# Substitutions in a nanobody against an ABC transporter domain-containing protein

The target is an ABC transporter domain-containing protein: MEKFSLPVLSVQNLSAQSQAGWRAVSDISFDVGMGECIAIIGPNGSGKSSLLKAITRQFSIIAGKVELSGIDICQLSRQEMAQWISIVAQHEYVDPRLTVGEYVWLGRTPHACYFSQQEHENVVNQSLTDVGLYHKKEHHFGDLSGGEQQRANIARAFAQKARIILLDEPTNHLDPLARIELLNLVKAKGVTAIAVLHDLSLVSEFADKVLLLQNQKMVAYSCPEGVLNDRFISPTFGLRVIPFQHPRANSIIHHFEALGSNCYDQPRGGVV

The starting nanobody, numbered sequentially rather than by an antibody scheme: EVQLVESGGGLVQAGGSLRLSCVASGIDLGRYITAWYRQPPGNERDWVATITPKGTEYADSVKGRFTVSRDNAKNTLYLQMNSLEPEDTATYYCWDYLWDIWGQGTLVTVSS

Predicted structure:
């Protein structure tokens, strides 16, 4: 069936500065479609979190624009922005004495006057169910494991029912399984998502498109195979990228190895 | 409370015209994406037309016959349906993208 074609997010020649006045991102352009999962990657200091701050207007836009389904974000109030975008920040203080249910309920704040109390409760319960935490609704947030706390953060973002979820390094400090499970929860929701990812091994399974940043500028924006290659990754990260056919699935996995301090030829099938 | 209410449906002969209305309360339609969908009897909901800040879009099956418009002063979305055919028979729904809310629907029946 035919569907309208407008992207959910359109970033057009965006330059932004921090509140301290330094240039945070320069001339960034990309579009995000409904239900797409985007990974933002790049070296530390390349502008990844700064880009999220520009999109949420925490940083000032000094050139270009950002549109949410054709609406310039500079025309939106803070309450309207909260209806479009939810964010799971890299570092958030949460009062550990809040119950999990109380914490997730904070996601309903942008909608408090627009829906019934029963509707809000239904959304909170569903969001907890979606992340597998409904059985801990009455537990204190501080009693959760780190992985469970991050699932509660995702549930709060789901409860907001925004059109886009931004995730700033959501897998930090999680064990390998917890990282995979967290990103799978987000992808299974079918929501439009943009995640800043540090661990390159997580990118291909999560992302429909990958945005590579360096020196506060866009280097590449394409499908995972179009970005996770020696053309873009080697100059940016100092890594060689070796694609493999997954032995048990119809997919490509990407192995990363150091460009050796040894000046010889490429290593033959090995990591040094 | 955020709400969408459709009206203007009814019985019409083939070749005739109807104008559907969708009145919004609790939100301002003039700033957002709203759309018309229809659900034929026994079938799934089909996209019909969309109005955005940047223009309008139509499904191929209704292009040239249907026109979507918006009256911002009345906070109302319209669907003008001309040259109606029996296959246009459906319950017509108004939908707002940002809030992901639907109206209750208005039934259009096109007799041959």
């Amino acid at each position: 069936m035919e569907k309208f074609s407008l992207p959910v997010l359109s970033v057009q020649n965006l330059s932004a500065q921090s509140q301290a006045g330094w240039r945070a991102v320069s001339d960034i352009s990309f579009d995000v479609g409904m239900g797409e999962c985007i990974a933002i990657i790049g070296p530390n200091g390349s502008g990844k979190s700064s880009l999220l701050k520009a999109i949420t207007r925490q940083f000032s836009i000094i050139a270009g624009k950002v549109e949410l389904s054709g609406i310039d974000i500079c025309q939106l109030s803070r309450q309207e922005m909260a209806q479009w975008i939810s964010i799971v920040a890299q570092h958030e203080y949460v009062d550990p004495r809040l119950t999990v249910g109380e914490y997730v309920w904070l996601g309903r704040t942008p909608h408090a006057c627009y829906f019934s109390q029963q509707e809000h409760e239904n959304v909170v319960n569903q969001s907890l169910t979606d992340v597998g935490l409904y059985h801990k609704k009455e537990h204190h947030f501080g009693d959760l494991s780190g992985g469970e706390q991050q699932r509660a953060n995702i549930a709060r973002a789901f409860a907001q029912k925004a059109r886009i979820i931004l995730l700033d390094e959501p897998t930090n400090h999680l064990d390998p399984l917890a990282r995979i499970e967290l990103l799978n929860l987000v992808k299974a929701k079918g929501v439009t998502a943009i995640a800043v990812l540090h661990d390159l091994s997580l990118v291909s399974e999560f992302a429909d498109k990958v945005l590579l940043l360096q020196n506060q500028k866009m280097v590449a924006y394409s499908c995972p195979e179009g970005v996770l290659n020696d053309r873009f990754i080697s100059p940016t990260f100092g890594l060689r990228v070796i694609p493999f056919q997954h032995p048990r699935a119809n997919s490509i996995i990407h192995h990363f190895e150091a460009l050796g301090s040894n000046c010889y030829d490429q290593p033959r099938g090995g990591v040094v | 409370e955020v709400q969408l209410v459709e009206s203007g449906g009814g019985l019409v002969q083939a070749g005739g015209s109807l104008r559907l209305s969708c009145v919004a309360s609790g939100i301002d339609l003039g700033r957002y994406i709203t759309a018309w969908y229809r659900q034929p009897p026994g079938n799934e909901r089909d996209w019909v037309a969309t109005i955005t800040p940047k223009g309008t879009e139509y499904a191929d099956s209704v292009k040239g016959r249907f026109t979507v418009s918006r009256d911002n002063a009345k906070n109302t979305l319209y669907l003008q349906m001309n040259s109606l055919e029996p296959e246009d028979t459906a319950t017509y729904y108004c939908w707002d993208y940002l809030w992901d809310i639907w109206g209750q629907g208005t039934l259009v029946t096109v007799s041959s």

All structures and binding outcomes here are predicted, not measured.

## W99F

Problem: The binder's Trp99, in CDR3, packs against target Gln83, His111, Tyr114 and Phe115. What does a smaller aromatic ring do here?

Solution: Predicted binding is much stronger, and this variant becomes the incumbent. Phe99 keeps the same partners, while binder Glu1 gains contacts with target Phe115 and Ser116. Binder Tyr32 loses its contacts with target Ile71 and Glu80. The compact ring may fit this aromatic patch more comfortably.

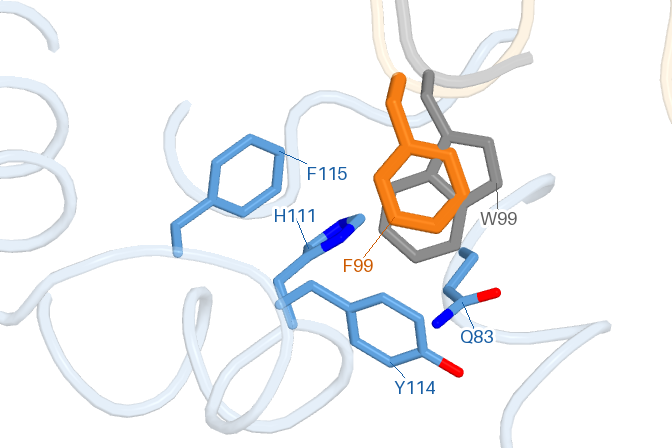
W99F beside target Gln83, His111, Tyr114 and Phe115, with the old side chain gray, the new one orange and target residues blue. These views use one predicted model apiece and draw its polar contacts as dashes; the text follows the consensus of the predictions, so the two can differ.

## I27L + R31S + Y97V + L98M

Problem: In CDR1, binder Ile27 touches target Tyr114, and Arg31 forms a salt bridge with target Glu80. In CDR3, Tyr97 contacts target Phe4, Met34, Trp84 and Arg163, and Leu98 contacts target Gln83 and Trp84. What happens when all four change?

Solution: The variant ranks far lower and is dropped. It has no reliable docked position. Losing both a salt bridge and a large ring is a plausible cause, but no single substitution can be blamed.

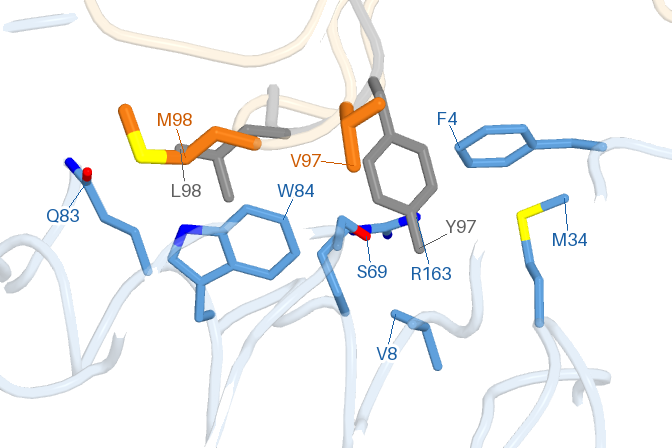
Y97V and L98M with target Phe4, Val8, Met34, Ser69, Gln83, Trp84 and Arg163.

## F99H

Problem: Binder Phe99 sits against target Gln83, His111, Tyr114 and Phe115. How does a more polar ring compare?

Solution: The modelled interaction gets weaker, so Phe99 stays. His99 retains only Tyr114, which binder Ile27 stops touching. The patch seems to prefer a more hydrophobic ring.

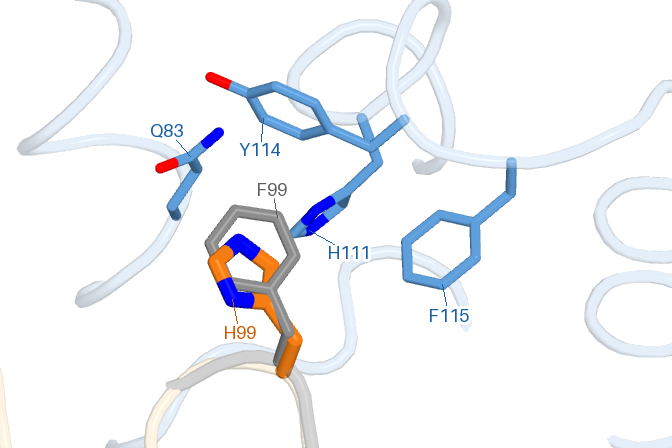
F99H with target Gln83, His111, Tyr114 and Phe115.

## E57Y

Problem: Binder Glu57, in CDR2, packs against target Phe4 and Ser5 and hydrogen-bonds to Ser5, including its backbone. What does tyrosine do in its place?

Solution: It is predicted to weaken binding sharply and is discarded. Tyr57 touches Phe4 but makes no hydrogen bonds to Ser5, and binder Thr52 and Lys54 lose target Leu6. The carboxylate probably anchors CDR2 to this loop in a way the bulky ring cannot.

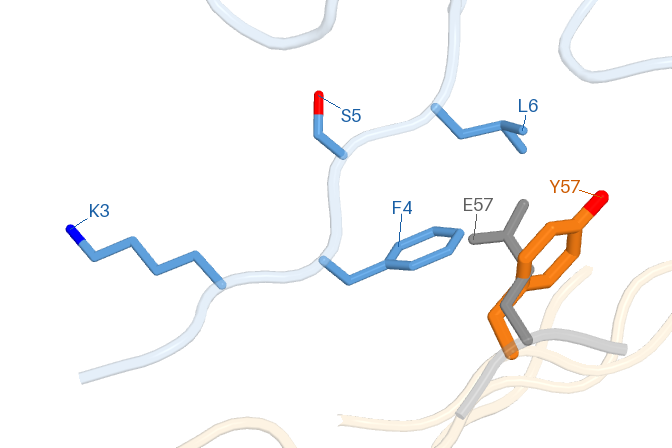
E57Y with target Lys3, Phe4, Ser5 and Leu6.

## D28N

Problem: Binder Asp28, in CDR1, has no persistent contact with the target. Does its charge matter?

Solution: Predicted binding is essentially unchanged, and the incumbent stands. Asn28 also stays clear of the target, which likely explains the indifference.

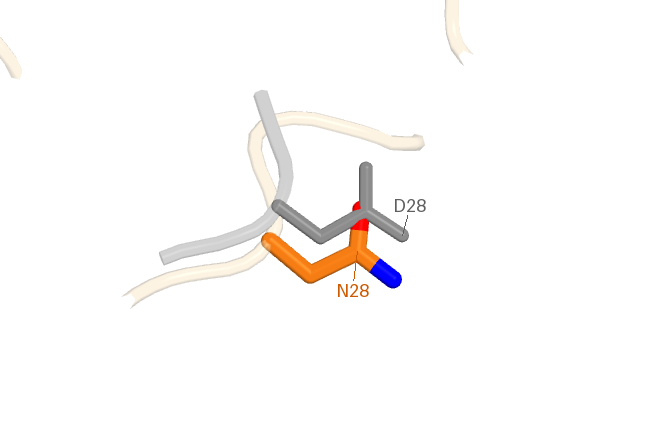
D28N, with no target residue close enough to draw.

## Y32W

Problem: Binder Tyr32, in CDR1, only grazes target Glu80 and Gln83. What does a larger ring change?

Solution: The variant ranks about level, so Tyr32 remains. Trp32 packs against target Glu80 and Trp84, but the added contact brings no evident benefit.

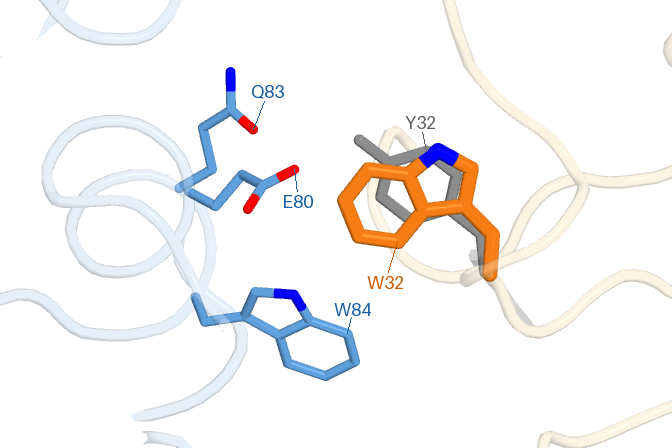
Y32W with target Glu80, Gln83 and Trp84.

## L29I + I33M + T34M + Y97F

Problem: Binder Leu29 and Thr34 make no lasting target contact, while their CDR1 neighbor Ile33 touches target Phe4 and Ser69. Binder Tyr97 contacts target Phe4, Met34, Trp84 and Arg163. How do these substitutions fare together?

Solution: The modelled interaction gets stronger, and all four enter the incumbent. Binder Met33 keeps the old partners, Phe97 exchanges target Phe4 for Val8, and positions 29 and 34 remain out of contact. Binder Tyr32 regains target Ile71 and Glu80. Removing the hydroxyl at 97 may suit its largely hydrophobic surroundings, though the credit cannot be divided.

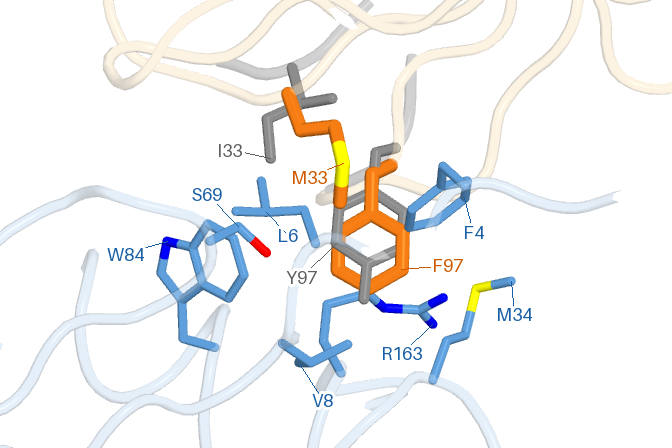
Y97F and I33M with target Phe4, Leu6, Val8, Met34, Ser69, Trp84 and Arg163.

## Y32N

Problem: Binder Tyr32 now packs against target Ile71 and hydrogen-bonds to target Glu80. How does a small amide compare?

Solution: Predicted binding holds about steady, and the incumbent keeps tyrosine. Asn32 has no persistent target contact. With tryptophan also neutral earlier, this position appears to contribute little.

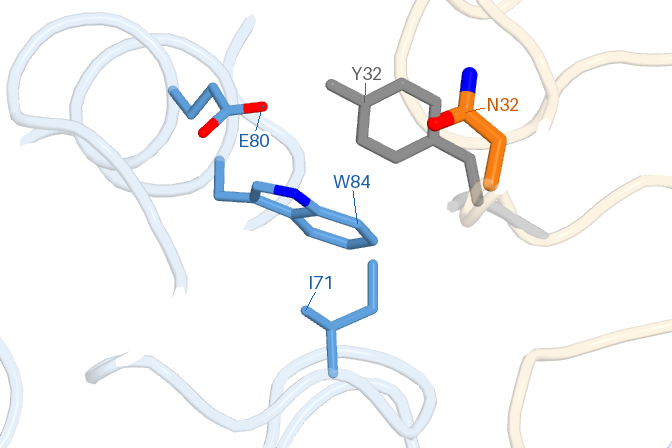
Y32N with target Ile71, Glu80 and Trp84.

## M33Q

Problem: Binder Met33 rests against target Phe4 and Ser69. What does a polar side chain of similar length do?

Solution: It is predicted to weaken binding, so Met33 stays. Gln33 touches Phe4 and hydrogen-bonds to Ser69, but binder Trp95 loses Phe4 and binder Asp100 loses its salt bridge with target Arg163. The new hydrogen bond may not repay the cost of burying an amide beside Phe4.

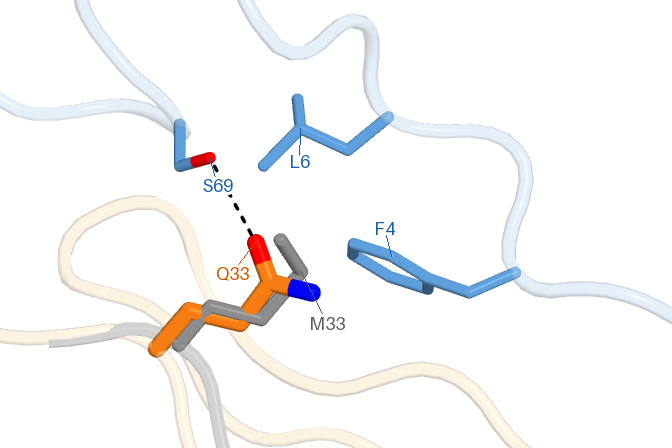
M33Q with target Phe4, Leu6 and Ser69.

## Y58F

Problem: Binder Tyr58, in CDR2, just brushes target Glu2. Does its hydroxyl matter?

Solution: The ranking hardly moves, and the substitution is not kept. Phe58 makes no lasting target contact, consistent with a peripheral position.

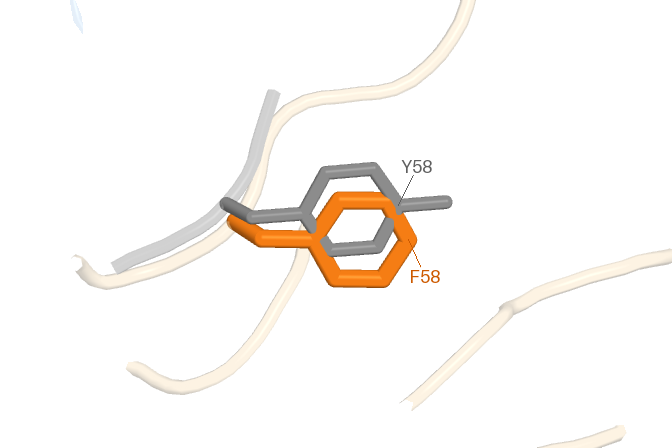
Y58F, with no target residue near enough to show.

## T52N

Problem: Binder Thr52, in CDR2, packs against target Leu6. What follows from exchanging its hydroxyl-bearing side chain for an amide?

Solution: Predicted binding is stronger, making this the new incumbent. Asn52 still touches Leu6, and binder Glu57 gains a hydrogen bond to the Leu6 backbone, while binder Met33 loses target Ser69. Asparagine may help shape CDR2 so that Glu57 sits better.

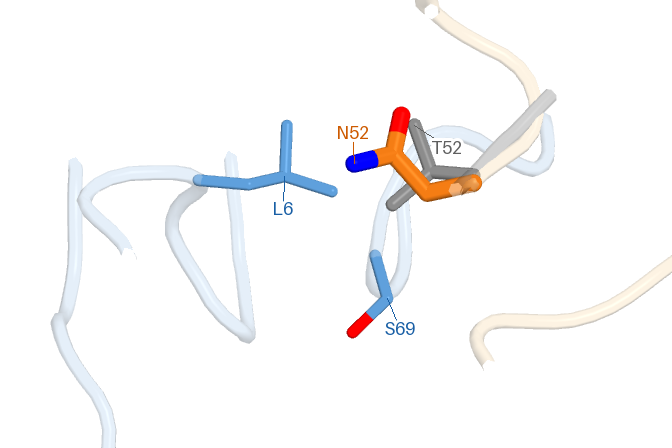
T52N with target Leu6 and Ser69.

## R31M

Problem: Binder Arg31 forms a salt bridge with target Glu80 and a hydrogen bond to the backbone of target Gln75. What happens with a long, uncharged side chain?

Solution: The variant ranks far lower, and Arg31 is retained. No dependable binding position emerges. Methionine can make neither polar interaction, suggesting that they anchor CDR1. Losing Arg31 may also have contributed to the earlier result with R31S.

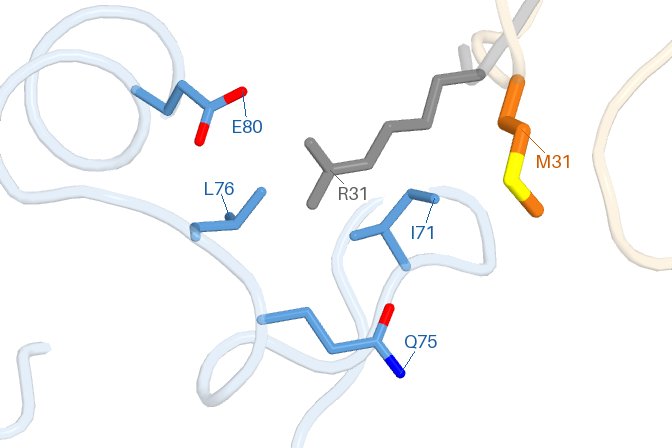
R31M laid onto the incumbent's pose, with target Ile71, Gln75, Leu76 and Glu80.

## N52V

Problem: Binder Asn52 lies against target Leu6. How does hydrophobic valine fare beside that leucine?

Solution: The modelled interaction gets much weaker, so Asn52 stays. Val52 still touches Leu6, but binder Glu57 loses its bond to the Leu6 backbone and binder Pro53 loses target Gly70. Taken with threonine, this suggests that a polar, preferably not beta-branched, residue supports the loop's shape.

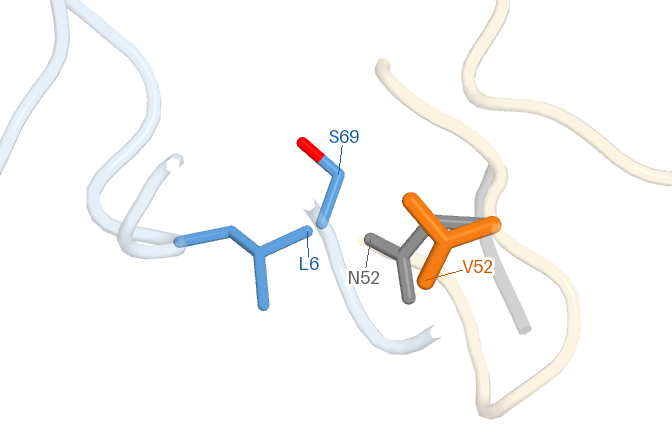
N52V with target Leu6 and Ser69.

## K54A

Problem: Binder Lys54, in CDR2, packs against target Leu6 and Gly70 and forms a salt bridge with target Glu67, close to the like-charged target Lys65. What does trimming it do?

Solution: Predicted binding is weaker, and lysine remains. Ala54 scarcely reaches Gly70, and the bridge between binder Asp100 and target Arg163 also disappears. Lysine's packing and salt bridge apparently outweigh any repulsion from Lys65.

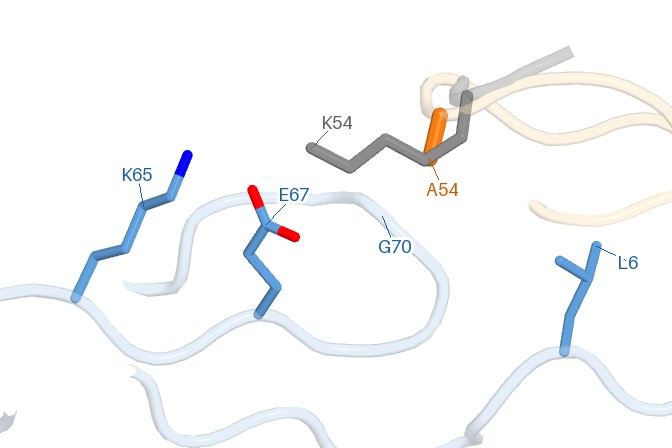
K54A with target Leu6, Lys65, Glu67 and Gly70.

## M33N

Problem: Binder Met33 now contacts only target Phe4. What does a shorter, polar side chain do there?

Solution: The variant ranks lower and is set aside. Asn33 still touches Phe4, but binder Trp47 loses target Glu2 and Phe4, and binder Glu57 loses its bond to target Leu6. As with glutamine, an amide seems to disturb the hydrophobic packing around Phe4.

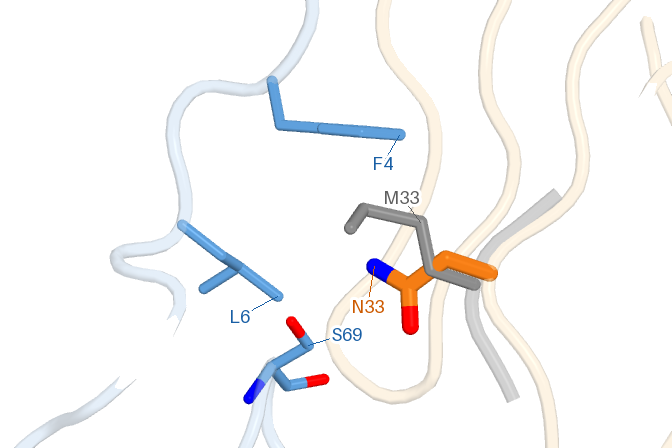
M33N with target Phe4, Leu6 and Ser69.

## The final design

The best design carries L29I + I33M + T34M + T52N + Y97F + W99F. Its predicted binding is much stronger than the starting nanobody's, and its interface is modelled with confidence.

Final sequence: EVQLVESGGGLVQAGGSLRLSCVASGIDIGRYMMAWYRQPPGNERDWVATINPKGTEYADSVKGRFTVSRDNAKNTLYLQMNSLEPEDTATYYCWDFLFDIWGQGTLVTVSS

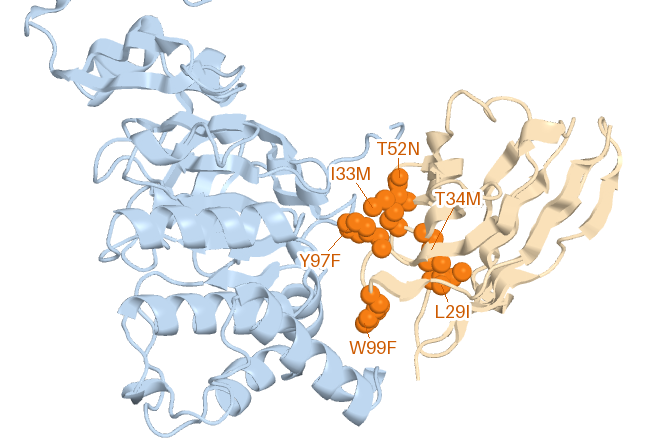
The final complex, with the target pale blue, the binder pale orange and side chains that differ from the start as orange spheres.

## What this target wants

The predictions favor hydrophobic packing held in place by polar anchors. In CDR3, phenylalanine at binder position 99 suits the patch around target His111, Tyr114 and Phe115 better than tryptophan or histidine. Binder Phe97 and Leu98 cover target Trp84, though neither is tested alone. Target Phe4 is surrounded by binder Met33, Trp47 and Trp95, and position 33 appears to need a nonpolar side chain.

The favored anchors are binder Arg31 for target Glu80 and Gln75, binder Glu57 for target Ser5 and Leu6, and binder Lys54 for target Glu67. Asparagine at binder position 52 seems to support the Glu57 anchor.

Binder positions 28, 32 and 58 tolerate the substitutions tried without a predicted gain. The models argue against removing the charged anchors, placing an amide at 33, or using valine at 52 or histidine at 99.